# Fitting a nanobody to an acidic surface on a CRM domain

The surface this nanobody covers is a largely helical patch of a CRM domain-containing protein, where several glutamates surround an isoleucine and a lysine lies nearby.

Target sequence: MSLTSKQRAFLNSQAHTLKPIIQIGKNGLNDQIKTSVRQALDARELIKVTLLQNTDENIHEVAEILEEEIGVDTVQKIGRILILFKQSSKKENRKISKKVKEI

Starting nanobody: EVQLVESGGGVVQPGGSLRLSCAASGFTLTSYGMYWYRQAAGIERELIATIIRSGYLSYVDSVKGRFTISRDNSENTMYLQMNSLRAEDTGLYYCARRLSSGSPEFYWGQGTLVTVSS

The two are predicted to dock like this:
Amino acid sequence: MSLTSKQRAFLNSQAHTLKPIIQIGKNGLNDQIKTSVRQALDARELIKVTLLQNTDENIHEVAEILEEEIGVDTVQKIGRILILFKQSSKKENRKISKKVKEI
Amino acid sequence: EVQLVESGGGVVQPGGSLRLSCAASGFTLTSYGMYWYRQAAGIERELIATIIRSGYLSYVDSVKGRFTISRDNSENTMYLQMNSLRAEDTGLYYCARRLSSGSPEFYWGQGTLVTVSS
Repeated sequence: MSLTSKQRAFLNSQAHTLKPIIQIGKNGLNDQIKTSVRQALDARELIKVTLLQNTDENIHEVAEILEEEIGVDTVQKIGRILILFKQSSKKENRKISKKVKEI
Repeated sequence: EVQLVESGGGVVQPGGSLRLSCAASGFTLTSYGMYWYRQAAGIERELIATIIRSGYLSYVDSVKGRFTISRDNSENTMYLQMNSLRAEDTGLYYCARRLSSGSPEFYWGQGTLVTVSS
């Protein structure tokens, strides 16, 4: 986790209009969810993940595991929503991360 | 100097149990996220368990309910308790730590061999 305050503010501003695209339900943070997070971040770099009401997962622990295992940056935790950032491995997808580096 | 030494591997029948150890030196275990990986012949290393600095645990689906990761801070040692072992659990087991926070590179141990055969 190495985002500066300015970089974080930028990412929050970019995230306002995003809708959650990954949902964590009763099956928790399983292999398929982790794969979905990896693929979504590689494509989009900034995503929202929602913890559904029927999950037993704790949002802080989910964020910590994703940070540790996948190398995401947690931009913000709001209620049941995680806002996550990771630079794409594909140069053509590095739209948001290019702007982050300039800050 | 960071060093990781695995031990406790061996030959066991299906349904059996083993306890692996990862002795760490050169750093304090509780200051880092720690990992167990395994590697079966002919395939890439597979992450199987993580313990983050806070002590929260994560497992891949194939080992949930059978394997338990833990650590003993007084011995600076991490453990993997493996129960209900299956033939597909056969492989080299490694403990690992990232070179630094967020690094894609790891310090690895030498590995300890687990063979599950009837």

All structures and outcomes here are computed, so real binding may differ. Residues are numbered sequentially along each chain, without an antibody numbering scheme. Each candidate makes two swaps in the parent sequence, meaning the best binder so far.

## Candidate 1

Tyrosine 35 to glutamate with serine 58 to aspartate: gain, loss or wash?

Prediction: A loss.

In the parent, Tyr35 of the CDR1 loop rests against target Glu68 and hydrogen-bonds to its side chain and backbone. Ser58 of CDR2 hydrogen-bonds to target Lys34 and Glu69. The candidate has no reliable pose, plausibly because both new acids face glutamates.

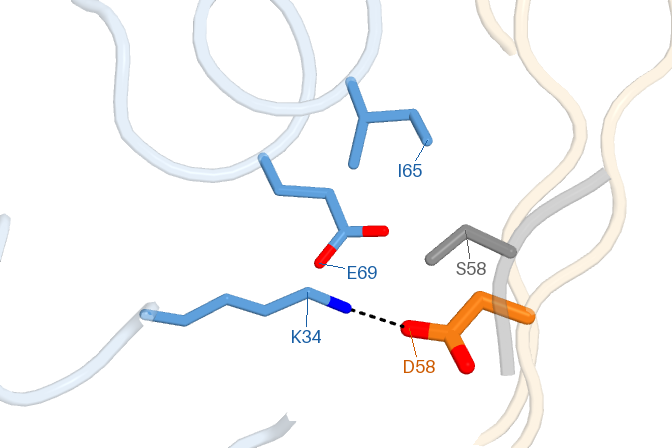
Serine 58 to aspartate, with the old side chain gray, the new one orange, and target Lys34, Ile65 and Glu69 blue. In every panel, a dashed line is a polar contact in that particular model; the text counts only contacts that most of the models share.

## Candidate 2

What should we expect from glycine 33 to aspartate with serine 58 to threonine?

Prediction: Probably diminished binding.

Gly33 in CDR1 only grazes target Glu68. Aspartate could repel that residue, and threonine could disturb Ser58's hydrogen bonds, but the new complex is too uncertain to tell.

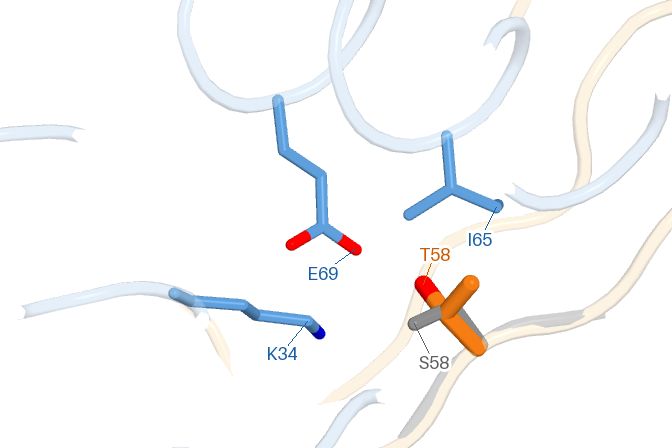
Serine 58 to threonine, overlaid on the parent's pose beside target Lys34, Ile65 and Glu69.

## Candidate 3

Should tyrosine 35 to aspartate with tyrosine 59 to lysine bind worse than the parent sequence?

Prediction: Yes, it should bind worse.

No dependable pose emerges. Tyr59 in CDR2 hardly reaches target Lys34, so suspicion falls more on replacing Tyr35 with an acid beside target Glu68.

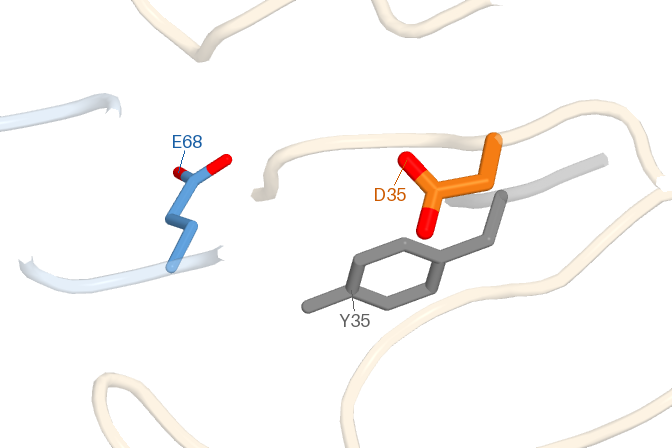
Tyrosine 35 to aspartate beside target Glu68.

## Candidate 4

Is threonine 30 to serine with tyrosine 56 to isoleucine an upgrade?

Prediction: Yes, a large one, and this becomes the parent sequence.

In CDR2, Tyr56 hydrogen-bonds to target Glu57 and lies against Glu61 and Ile65. Ile56 gives up that bond but extends the packing to target Glu64. Arg98 in CDR3 also gains a hydrogen bond to the target's Glu69 backbone. Binder position 30 makes no steady contact before or after, which points toward position 56, although neither swap is tested alone.

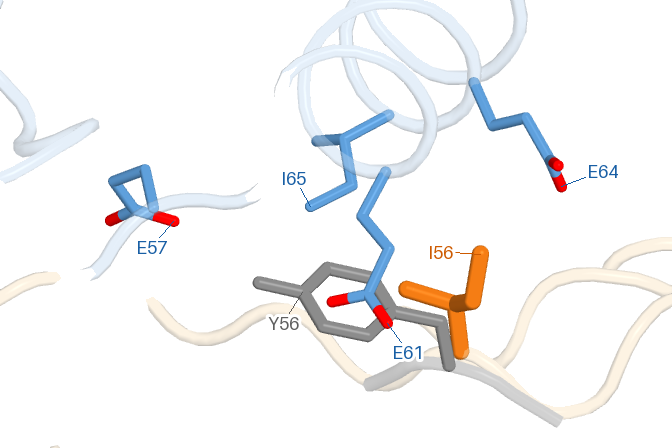
Tyrosine 56 to isoleucine among target Glu57, Glu61, Glu64 and Ile65.

## Candidate 5

Is isoleucine 52 to threonine with isoleucine 56 to arginine predicted to bind more strongly?

Prediction: No, it appears to bind far more weakly.

Both CDR2 isoleucines lean on target Glu64 and Ile65, and the candidate cannot be placed with confidence. Arginine's charge looks suitable for an acidic surface, but it may cover the hydrophobic Ile65 poorly.

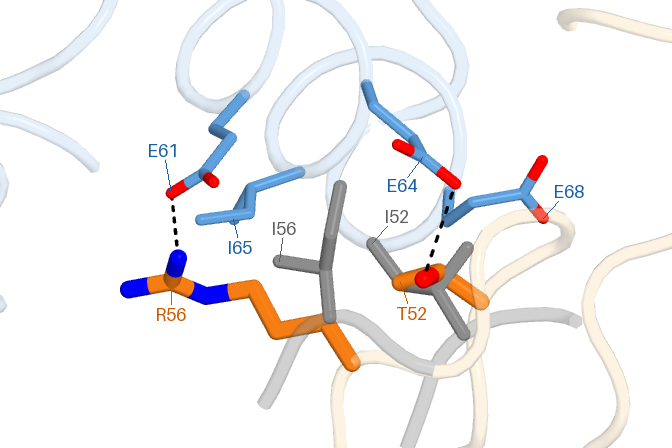
Isoleucine 52 to threonine and isoleucine 56 to arginine near target Glu61, Glu64, Ile65 and Glu68.

## Candidate 6

Serine 54 to glutamate with serine 58 to threonine: gain, loss or wash?

Prediction: A large loss.

Ser54 in CDR2 hydrogen-bonds to target Glu64. Glutamate would replace that donor with a like charge, while threonine may strain the bonds at binder position 58. No trustworthy pose is available to confirm either idea.

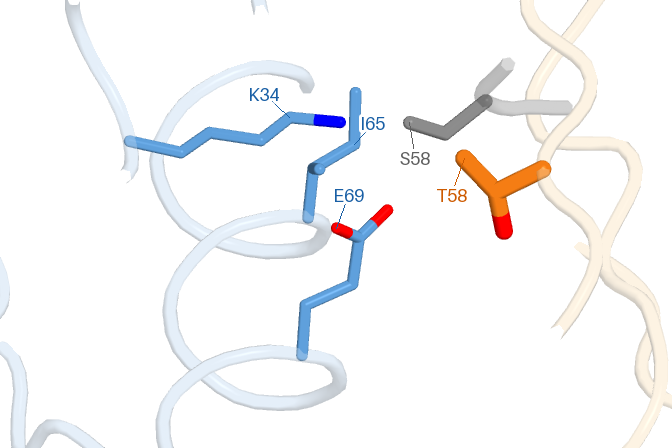
Serine 58 to threonine beside target Lys34, Ile65 and Glu69.

## Candidate 7

What is the expected outcome of glycine 33 to leucine with tyrosine 35 to phenylalanine?

Prediction: Probably much weaker binding.

Phenylalanine keeps the ring but lacks the hydroxyl for bonding to target Glu68, and leucine adds bulk beside the same residue. Either could explain why the binder finds no settled placement.

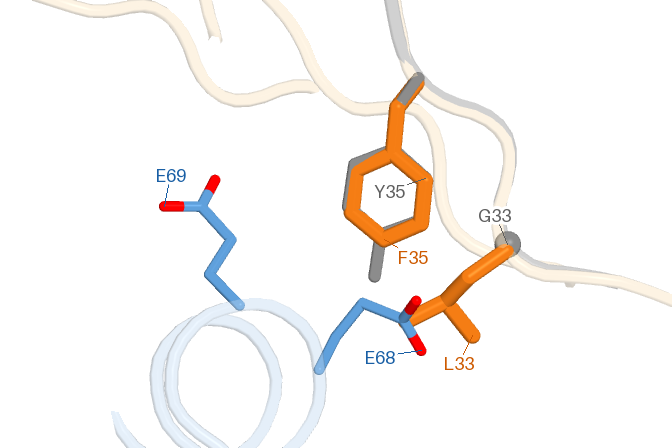
Glycine 33 to leucine and tyrosine 35 to phenylalanine, overlaid on the parent's pose near target Glu68 and Glu69.

## Candidate 8

Should isoleucine 56 to leucine with serine 58 to threonine weaken binding?

Prediction: Yes, it should fall below the parent.

Leu56 still touches target Glu61 and Ile65 but loses Glu64. Thr58 keeps the hydrogen bond to target Lys34 and drops the one to Glu69, which also loses its packing with binder Thr50. Even conservative swaps seem to loosen this fit.

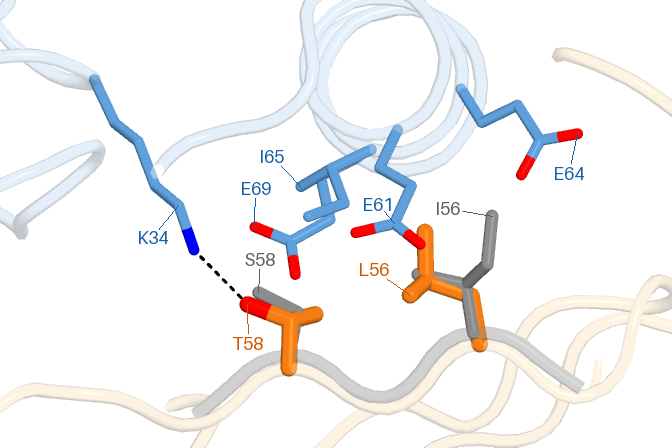
Isoleucine 56 to leucine and serine 58 to threonine near target Lys34, Glu61, Glu64, Ile65 and Glu69.

## Candidate 9

Is isoleucine 52 to leucine with isoleucine 56 to valine an upgrade?

Prediction: No, a downgrade.

Both positions lose contact with target Ile65, and Val56 reaches only target Glu61. Binder Arg98 also loses its bond to the target's Glu69 backbone. Shape and reach apparently matter beyond hydrophobicity alone.

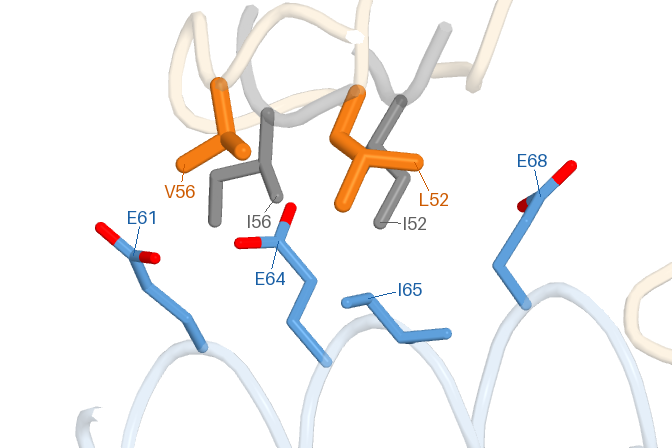
Isoleucine 52 to leucine and isoleucine 56 to valine near target Glu61, Glu64, Ile65 and Glu68.

## Candidate 10

Is tyrosine 35 to arginine with isoleucine 56 to serine expected to strengthen binding?

Prediction: No, it appears to weaken it greatly.

The swaps remove the ring against target Glu68 and the hydrophobic cover over target Ile65. No convincing pose remains, suggesting that the added positive charge cannot compensate.

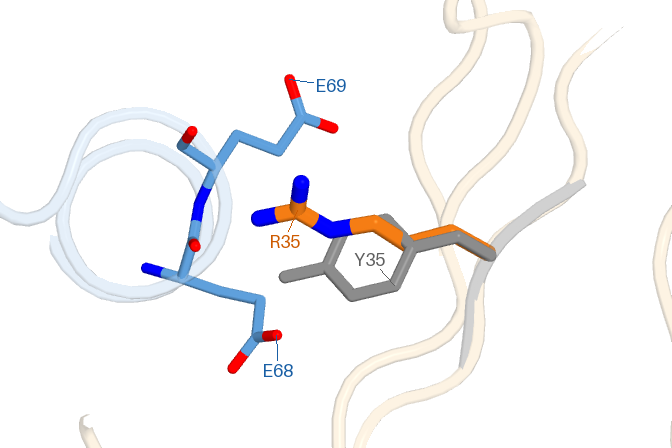
Tyrosine 35 to arginine, overlaid on the parent's pose near target Glu68 and Glu69.

## Candidate 11

Glycine 33 to glutamine with serine 54 to valine: gain, loss or wash?

Prediction: A heavy loss.

Valine's side chain cannot reproduce Ser54's hydrogen bond to target Glu64, and glutamine may crowd target Glu68. With the pose unresolved, both explanations stay tentative.

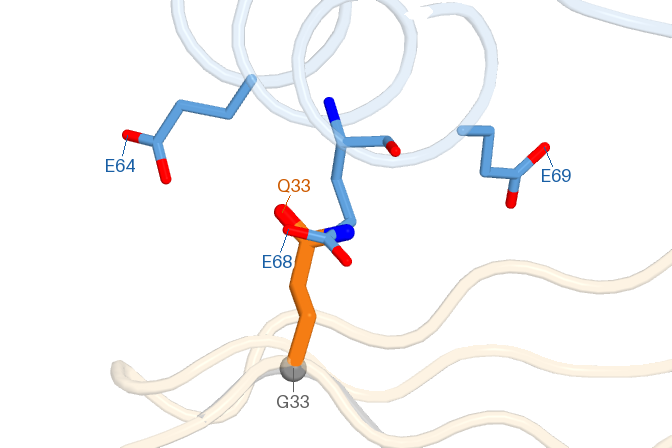
Glycine 33 to glutamine, overlaid on the parent's pose near target Glu64, Glu68 and Glu69.

## Candidate 12

What should follow from serine 54 to aspartate with arginine 98 to isoleucine?

Prediction: Probably a steep drop in binding.

The parent's Arg98 forms a salt bridge with target Glu68 and bonds to the backbone there and at Glu69. Isoleucine's side chain can do neither, and aspartate may repel target Glu64. The candidate's placement is unreliable.

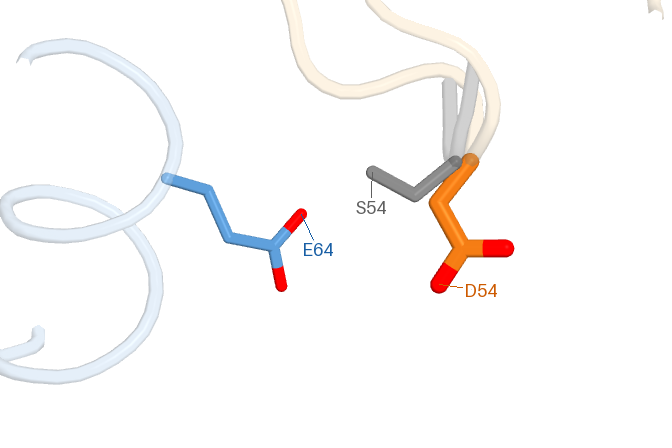
Serine 54 to aspartate, overlaid on the parent's pose beside target Glu64.

## Candidate 13

Should isoleucine 52 to threonine with isoleucine 56 to tyrosine bind worse than the parent sequence?

Prediction: No, it should bind better, and both swaps carry forward.

Thr52 keeps the packing against target Glu64, Ile65 and Glu68 and adds a hydrogen bond to Glu64, as does the backbone of binder Ser54. The restored Tyr56 covers the same target residues as Ile56, while binder Arg98 loses its salt bridge. Threonine branches like isoleucine but offers a hydroxyl, which plausibly suits this acidic spot. It also appears in candidate 5, so its partner at position 56 matters.

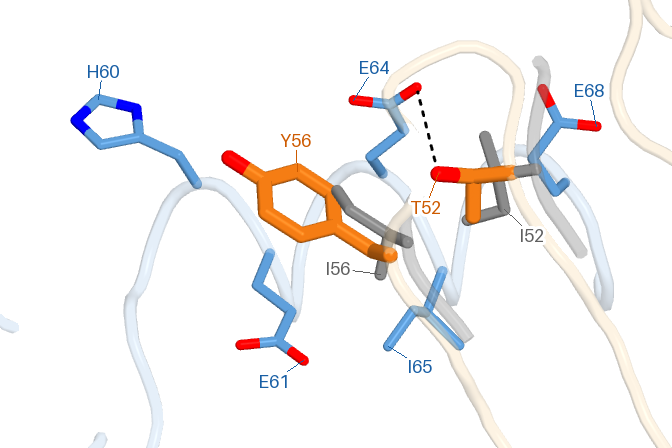
Isoleucine 52 to threonine and isoleucine 56 to tyrosine near target His60, Glu61, Glu64, Ile65 and Glu68.

## Candidate 14

Is glycine 33 to asparagine with arginine 98 to tyrosine an upgrade?

Prediction: No, a severe downgrade.

Tyrosine probably cannot match Arg98's bonds to the target backbone at Glu68 and Glu69, and asparagine may not fit where glycine sits. No credible pose emerges.

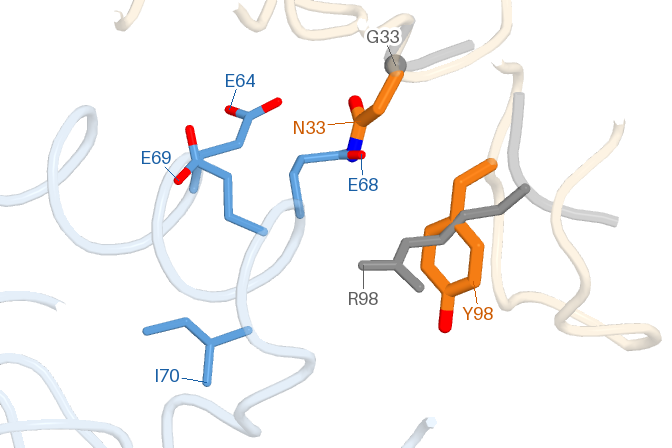
Glycine 33 to asparagine and arginine 98 to tyrosine, overlaid on the parent's pose near target Glu64, Glu68, Glu69 and Ile70.

## Candidate 15

Is glycine 33 to aspartate with leucine 57 to tryptophan predicted to bind more tightly?

Prediction: No, it appears far weaker.

Gly33 only brushes target Glu68, and Leu57 in CDR2 skims target Glu61 and Ile65. Such light contacts explain little, and the new pose is uncertain, though added charge or bulk could interfere.

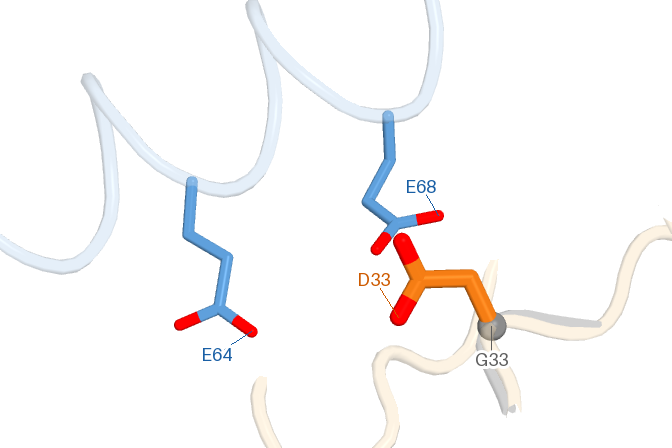
Glycine 33 to aspartate, overlaid on the parent's pose near target Glu64 and Glu68.

## Candidate 16

Threonine 52 to leucine with tyrosine 56 to serine: gain, loss or wash?

Prediction: A large loss.

Leu52 loses the hydrogen bond to target Glu64, and Ser56 trades the ring's packing for a bond to target Glu61. Neither covers target Ile65, which may be why the pose shifts. Binder Arg98 and Gly102 gain interactions with target Glu68, but Tyr35 loses its bond to that residue's backbone. Target Glu69 also loses its packing with binder Leu47 and its bond to Thr50.

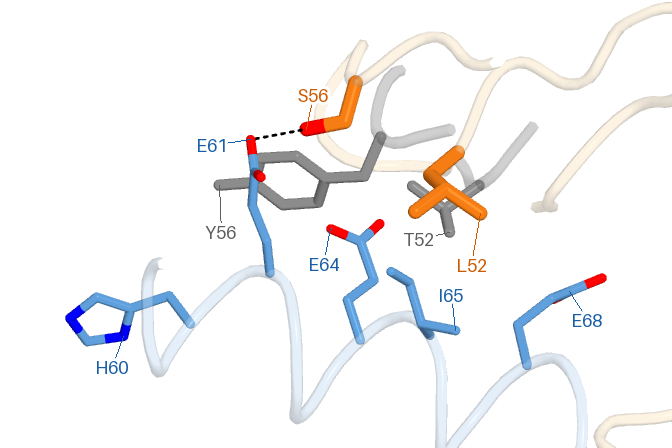
Threonine 52 to leucine and tyrosine 56 to serine near target His60, Glu61, Glu64, Ile65 and Glu68.

## What this target wants

Candidate 13 is the best overall and is predicted to bind far better than the start. Its net swaps are threonine 30 to serine and isoleucine 52 to threonine.

Final nanobody: EVQLVESGGGVVQPGGSLRLSCAASGFTLSSYGMYWYRQAAGIERELIATITRSGYLSYVDSVKGRFTISRDNSENTMYLQMNSLRAEDTGLYYCARRLSSGSPEFYWGQGTLVTVSS

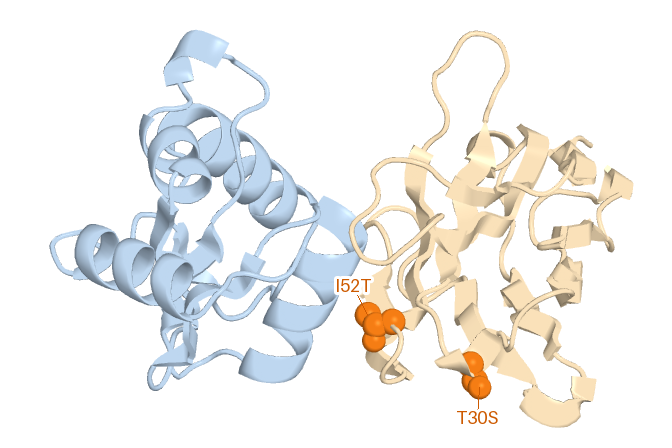
The final complex, with the target pale blue, the binder pale orange and the side chains that differ from the start as orange spheres.

The predictions favor hydrogen-bond donors facing the target's glutamates: Tyr35 at Glu68, the small hydroxyl residues Thr52 and Ser54 at Glu64, and Thr50 and Ser58 at Glu69. Binder Arg53 forms salt bridges with target Glu64 and Glu68, while Arg98 holds the target backbone. From the framework, Leu47 and Asp61 contact target Glu69 and Asp31, respectively.

They also favor keeping target Ile65 covered, with threonine or isoleucine at binder position 52 and tyrosine or isoleucine at 56. They disfavor acids at binder positions 35, 54 and 58, small residues or arginine at 56, and replacing Gly33, Tyr35 or Arg98. Because every swap comes paired with another, each of these preferences remains an inference.